A methionine, reached by two helices of the binder at once, marks this site on the DnaB-like helicase N-terminal domain-containing protein from Enterobacteriaceae. The binder is a 64-residue minibinder. All structures and binding effects here come from prediction, not from measurement.

Target sequence: MTVPHNVEAEQSVIGGLLLDDDNSERVQKVLAMLKPESFYSRPHQLIFAEMRQMFRDNKPVDGLTLFDALEGKGLAEQVGG

Starting binder: NKKNLTKEERKMEIYKLFAAFLVRKMMPEKSEKEVDEIVKSIEKKSKDPYDLLDKVLDFLEKNQ

Structure prediction before any mutation:
Amino acid sequence: MTVPHNVEAEQSVIGGLLLDDDNSERVQKVLAMLKPESFYSRPHQLIFAEMRQMFRDNKPVDGLTLFDALEGKGLAEQVGG
Amino acid sequence: NKKNLTKEERKMEIYKLFAAFLVRKMMPEKSEKEVDEIVKSIEKKSKDPYDLLDKVLDFLEKNQ
């Protein structure tokens, strides 16, 4: 996918997952429908993969916890800080 | 303050893009126009951004 709107849509998915309640039925359905490979952007693939792992591990997922998890794995620079 | 109105409008726009992304990925045979029409149709029946996403997810599960 090379259309600019797809990257904005990818940002909206990640943002929507951050705005929703942890372990909500909506979040679980989205996680069942999507994979990291569903995203075009490599940073978004990495972010989604980490979010999915955190949701599976029953960890709180928000901007701070996500950044801390990515930094702990040495991925913070690859996803743009 | 316009910030509160803008914030709610931004949330709806985020969730409309979110919904369209899901429809595109789960129904790859649909054209861009068809995807937009599906999301718009469901939006008309929706009370808020969370309701929109709930209905889109239900739609996609029934059409898989």

That methionine is target M33. Binder helix 1 lies across a hydrophobic patch formed by target V13, L17, V30, L34 and F39, while helix 3 runs past target R26, K29 and M33. Each variant is built on and compared with the reference, the best design so far.

The first variant combines F18G, M26Q and Y50K, and the calculation strongly favors it. In helix 1, F18 lay against target V13, G16, L17 and V30, whereas glycine only grazes the surface. Binder Q26 keeps the contact with target M33 and adds a hydrogen bond to its backbone. In helix 3, K50 forms a salt bridge with target D22, despite the nearby positive charge of target R26. Removing the ring may let the helices settle closer, but no substitution can be credited alone. All three enter the reference.

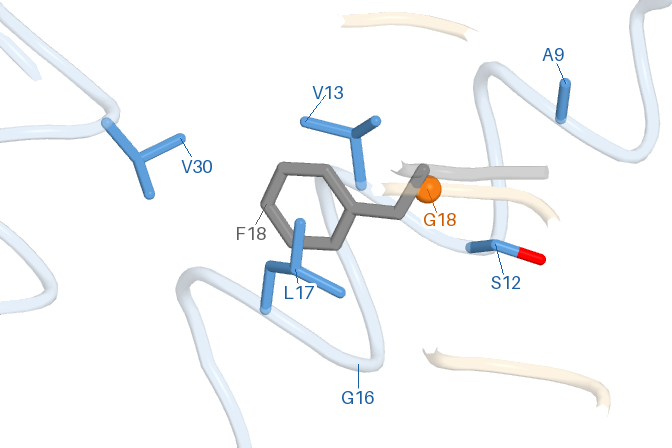
F18G beside target V13, G16, L17 and V30, with the old side chain gray, the new one orange and target residues blue. The close-ups each come from a single predicted structure, whose polar contacts are dashed; the text goes by what most predictions agree on, which may be fewer bonds.

Y15S, A19V and R24Q, all in helix 1, have a large negative predicted effect. The Y15 ring rested on target L17, and serine merely brushes target S12. Binder positions 19 and 24 lose their faint contacts, and the salt bridge from K50 to target D22 disappears. Lost aromatic packing is a plausible cause, though it is not isolated.

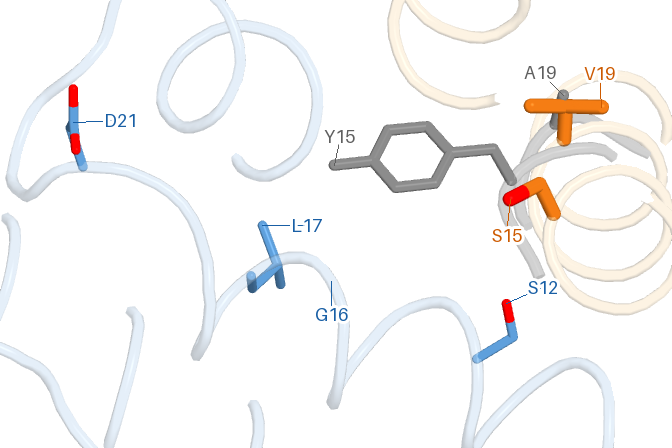
Y15S and A19V with target S12, G16, L17 and D21.

The variant carrying F21L, R24F and L53I is strongly disfavored by the calculation. In the reference, binder F21 sits among target A9, E10, V13, L34 and F39, binder L53 covers target L17, R26 and V30, and R24 hardly reaches the target. The variant cannot be placed reliably, so its contacts are unknown. Leucine may underfill the space the ring occupied.

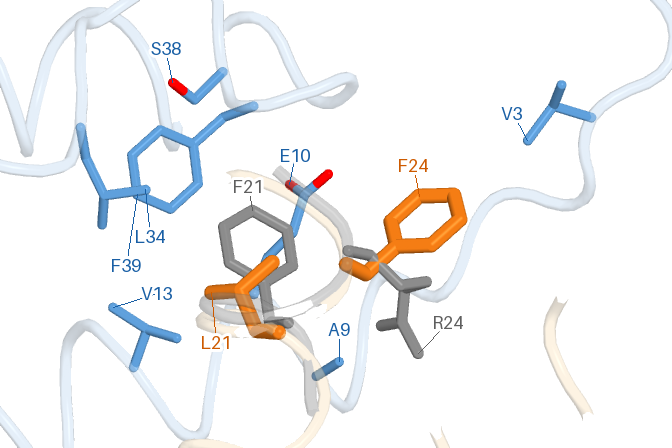
F21L and R24F, laid onto the reference pose, near target A9, E10, V13, L34 and F39.

Together, K25T, Q26Y and K50W are predicted to be very harmful. Each replaces a residue with a polar partner: K25 and Q26 hydrogen-bond to the target backbone at S38 and M33, respectively, and K50 pairs with target D22. No dependable bound arrangement emerges, perhaps because these links are all disturbed at once.

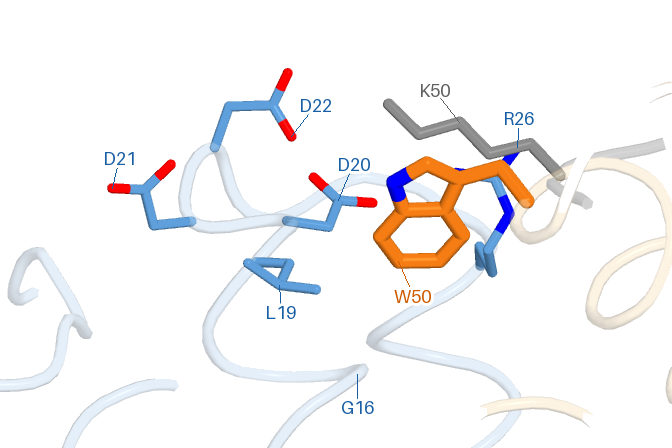
K50W near target D20, D21, D22 and R26.

For L22I alone, in helix 1, the predicted effect is positive. Leucine contacted target V30 and L34, and isoleucine here contacts V30 and M33. Branching closer to the backbone may fit this hydrophobic surface better at the same side-chain volume. Elsewhere, binder L17 gains contact with target S12, and binder L57 loses target R26. The reference now includes I22.

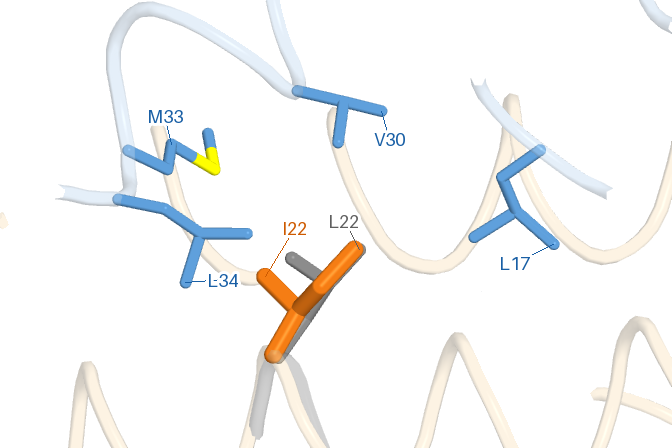
L22I among target L17, V30, M33 and L34.

P49A, in helix 3, is predicted to be helpful. Neither proline nor alanine makes a lasting contact with the target, so the contacts do not explain the gain. An effect on the helix backbone next to binder K50 is possible. A49 is carried forward.

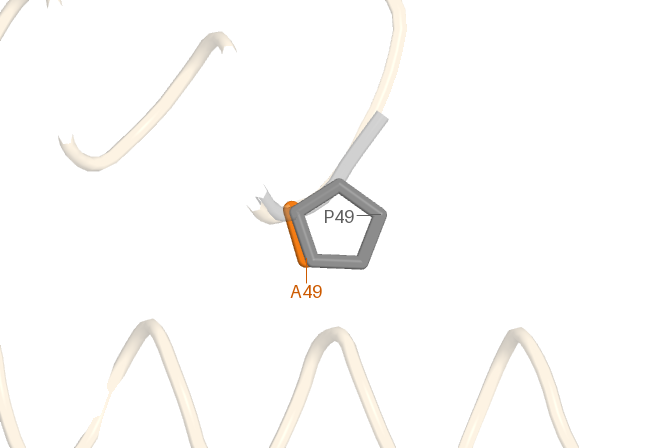
P49A, with no target residue close enough to be drawn.

A variant with G18N, F21W and K25D is heavily disfavored by the calculation. Binder N18 hydrogen-bonds to target S12, W21 keeps the phenylalanine's neighbors and adds target S38, and D25 bonds to S38 but loses the lysine's link to its backbone. Meanwhile binder I14 leaves target S12, and Y15 loses both target L17 and the hydrogen bond it makes to target D21 in the reference. Extra bulk may lever helix 1 out of position, so new local contacts need not mean a better fit.

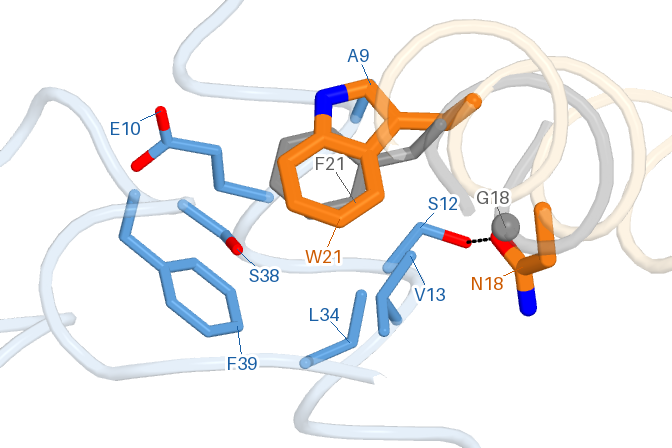
F21W and G18N with target A9, S12, V13, L34, S38 and F39.

The predicted effect of L60E is sharply negative. Binder L60, late in helix 3, lies against target M33, and with glutamate there the complex has no trustworthy geometry. The likely reason is that a carboxylate is costly to take out of water and gets little in return from a methionine side chain.

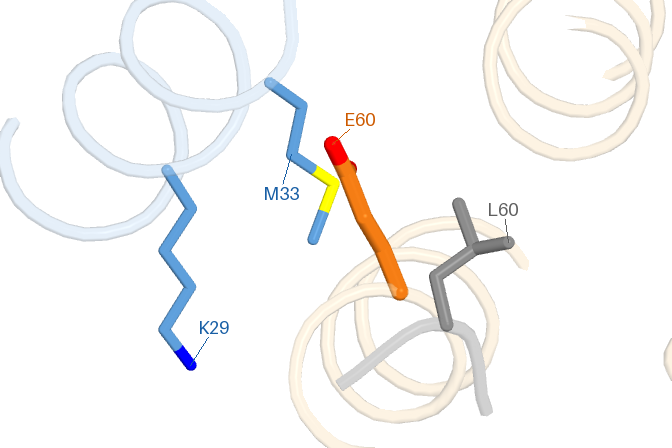
L60E, laid onto the reference pose, beside target K29 and M33.

Combining I22M, D54P and E61D is predicted to do great harm. In the current reference, binder I22 touches target V30, M33 and L34, D54 forms a salt bridge with target R26, and E61 leans on target M33. The variant's placement is too uncertain to read. Proline removes the charge and probably distorts helix 3, though the other substitutions may contribute.

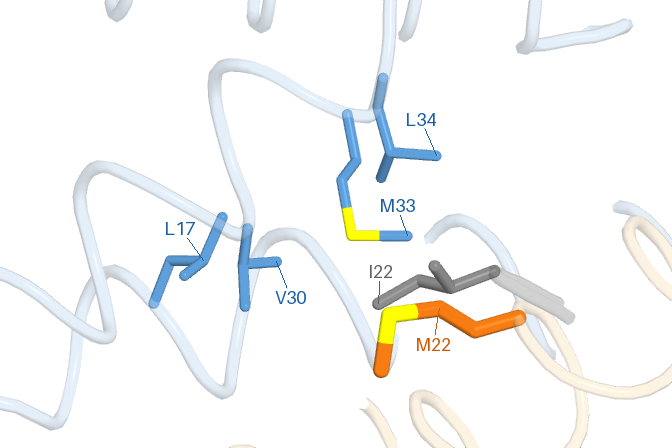
I22M with target L17, V30, M33 and L34.

A19S is disfavored by the calculation. This helix 1 alanine only skims target L17, and serine holds no stable contact. Nearby, binder Y15 trades target L17 and D21 for G16, and binder I22 loses target M33. The cost may be indirect, since serine supports a helix less well than alanine.

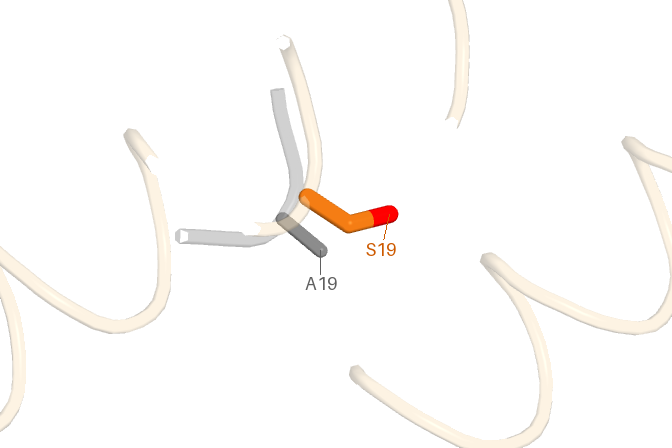
A19S, with no target residue within drawing distance.

With F21Y, K25R and L53V, the predicted effect is strongly negative. Binder Y21 gains hydrogen bonds to target E10 and the S38 backbone but gives up packing against L34 and F39. Binder R25 and V53 keep their predecessors' partners. Polar bonds may be a poor exchange for hydrophobic burial, but this variant cannot assign the loss to the tyrosine.

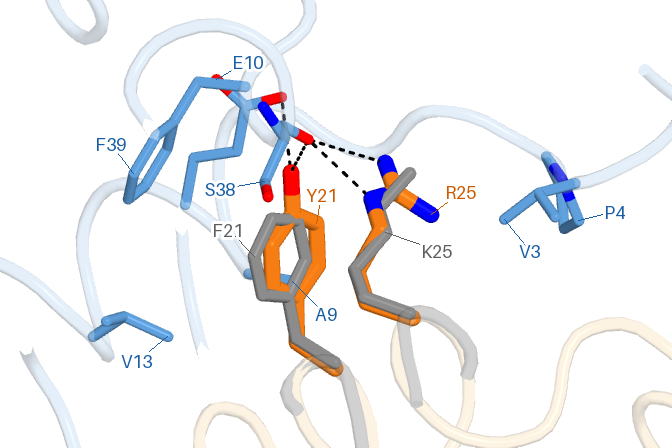
F21Y and K25R near target A9, E10, V13, S38 and F39.

L53V on its own is predicted to be very harmful. Valine still touches target L17 and R26, yet binder Y15 moves from target D21 to G16 and binder I22 loses target L34, just as in the preceding variant. A shorter, beta-branched residue in helix 3 may change how both helices sit. This substitution could account for the preceding loss, which leaves the separate effects of F21Y and K25R unresolved.

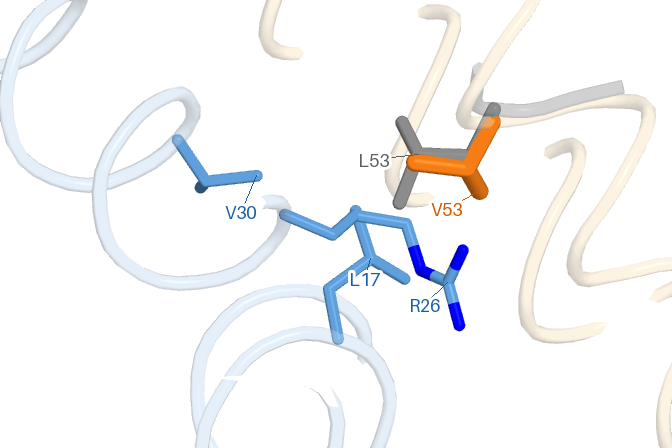
L53V beside target L17, R26 and V30.

The calculation strongly disfavors the set A19G, I22V and L60V. Binder V22 retains target L34 but no longer reaches V30 or M33, V60 stays on target M33, and G19 has no regular partner. Binder Y15 loses target L17 and D21, and K50 loses its salt bridge. All three side chains shrink, so looser packing and a less stable helix 1 are reasonable suspects.

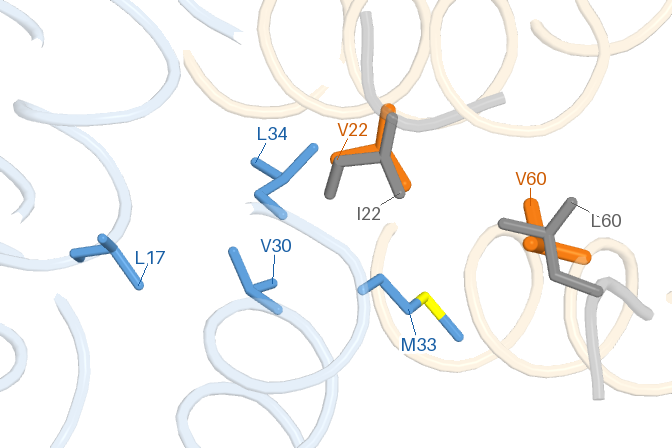
I22V and L60V with target L17, V30, M33 and L34.

K25L, K50N and D54E together have a large negative predicted effect. Leucine cannot supply the lysine's hydrogen bond to the target S38 backbone, asparagine has no charge to offer target D22, and glutamate lengthens the partner of target R26. No reliable complex is obtained, so these explanations rest on chemistry and the reference contacts alone.

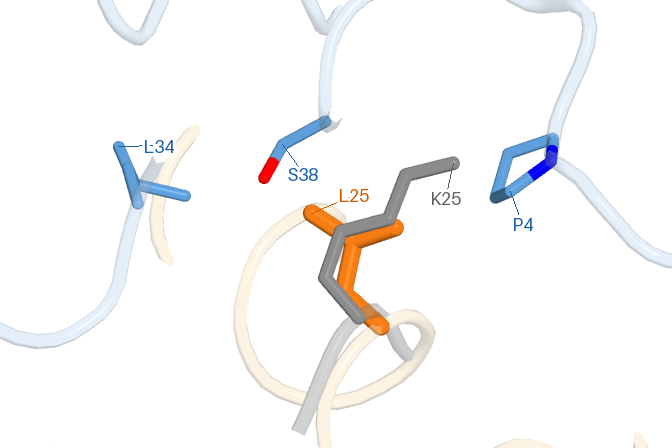
K25L near target P4, L34 and S38.

L17F, in binder helix 1, is predicted to be harmful. Leucine spans target E8, A9 and S12, while phenylalanine touches only E8. The flat, rigid ring seems less able to follow this stretch of target helix.

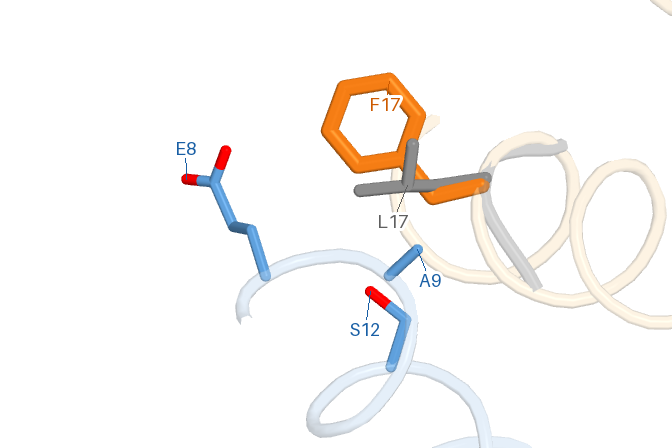
Binder L17F beside target E8, A9 and S12.

For L57F in helix 3, the predicted effect is negative. Phenylalanine keeps the leucine's contacts with target K29, V30 and M33 and adds R26. The contacts alone do not explain the loss, although the ring may crowd a space suited to leucine.

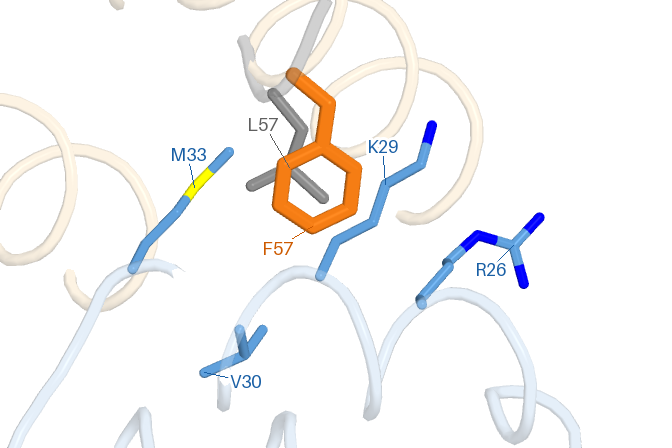
L57F among target R26, K29, V30 and M33.

L57W, at the same position, is strongly disfavored by the calculation. Where leucine nestled against target K29, V30 and M33, tryptophan leaves the binder without a convincing placement. The penalty grows from phenylalanine to tryptophan, which suggests a size limit.

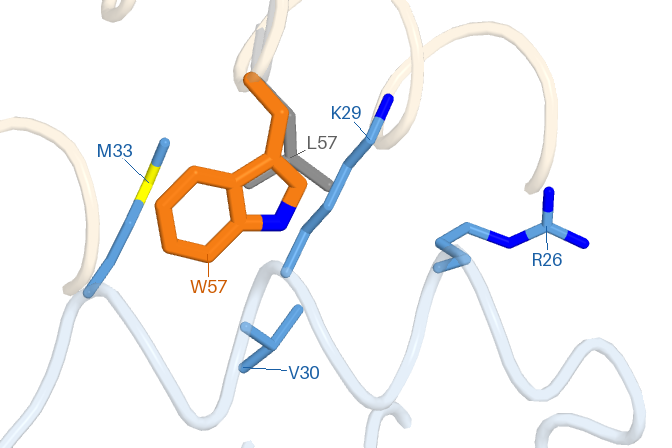
L57W, laid onto the reference pose, with target R26, K29, V30 and M33.

I14V is predicted to be harmless, with no clear benefit either. Both side chains rest on target S12, so the extra carbon of isoleucine appears to matter little at this end of helix 1. The reference keeps I14.

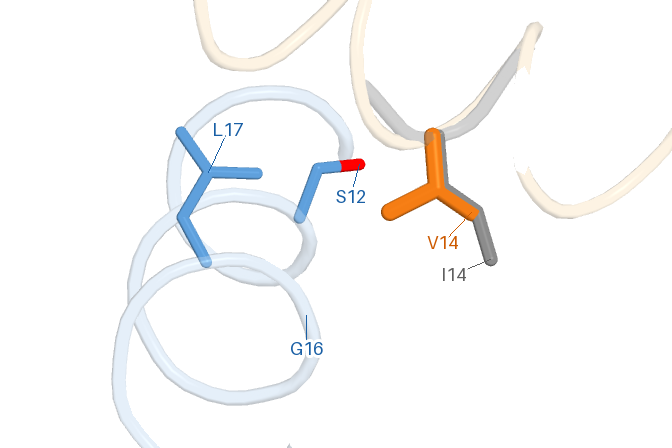
I14V near target S12, G16 and L17.

I22D has a strongly negative predicted effect. The isoleucine sits against target V30, M33 and L34, and the aspartate variant yields no credible bound structure. A short, charged side chain probably cannot cover this nonpolar patch or find a partner for its charge there.

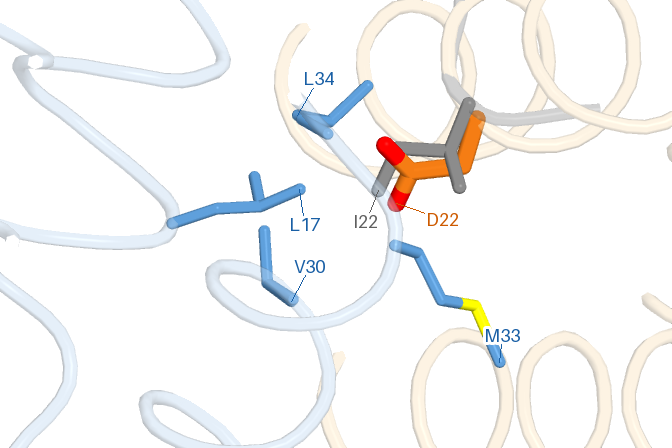
I22D, laid onto the reference pose, among target L17, V30, M33 and L34.

The best design overall carries F18G, L22I, M26Q, P49A and Y50K. The calculation favors it by a wide margin over the start, and its interface is predicted with confidence.

Final binder: NKKNLTKEERKMEIYKLGAAFIVRKQMPEKSEKEVDEIVKSIEKKSKDAKDLLDKVLDFLEKNQ

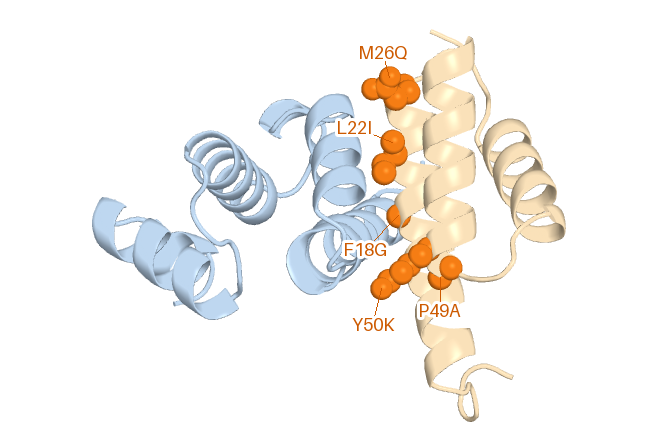
The whole final complex, with the target pale blue, the binder pale orange and side chains that differ from the start as orange spheres.

Against this target, the predictions favor a closely sized hydrophobic center. Binder F21 fills the space among target A9, E10, V13, L34 and F39, although its replacements appear only in combinations. The evidence from single substitutions is firmer: isoleucine at binder position 22 for target V30, M33 and L34, leucine at 53 for target L17 and R26, and leucines at 57 and 60 around target M33. Leucine is also preferred at binder position 17, and alanine at 19 and 49, while position 14 accepts isoleucine or valine.

Around that center, the favored design has glycine at 18 and a rim of polar links. Binder Y15 rests on target L17 and bonds to target D21, binder K25 and Q26 reach the target backbone at S38 and M33, and binder K50 and D54 pair with target D22 and R26. Support for these positions comes only from combined substitutions. The predictions argue against acidic residues at 22 or 60, aromatic rings at 17 or 57, valine at 53, serine at 19, and replacing several of the polar links at once.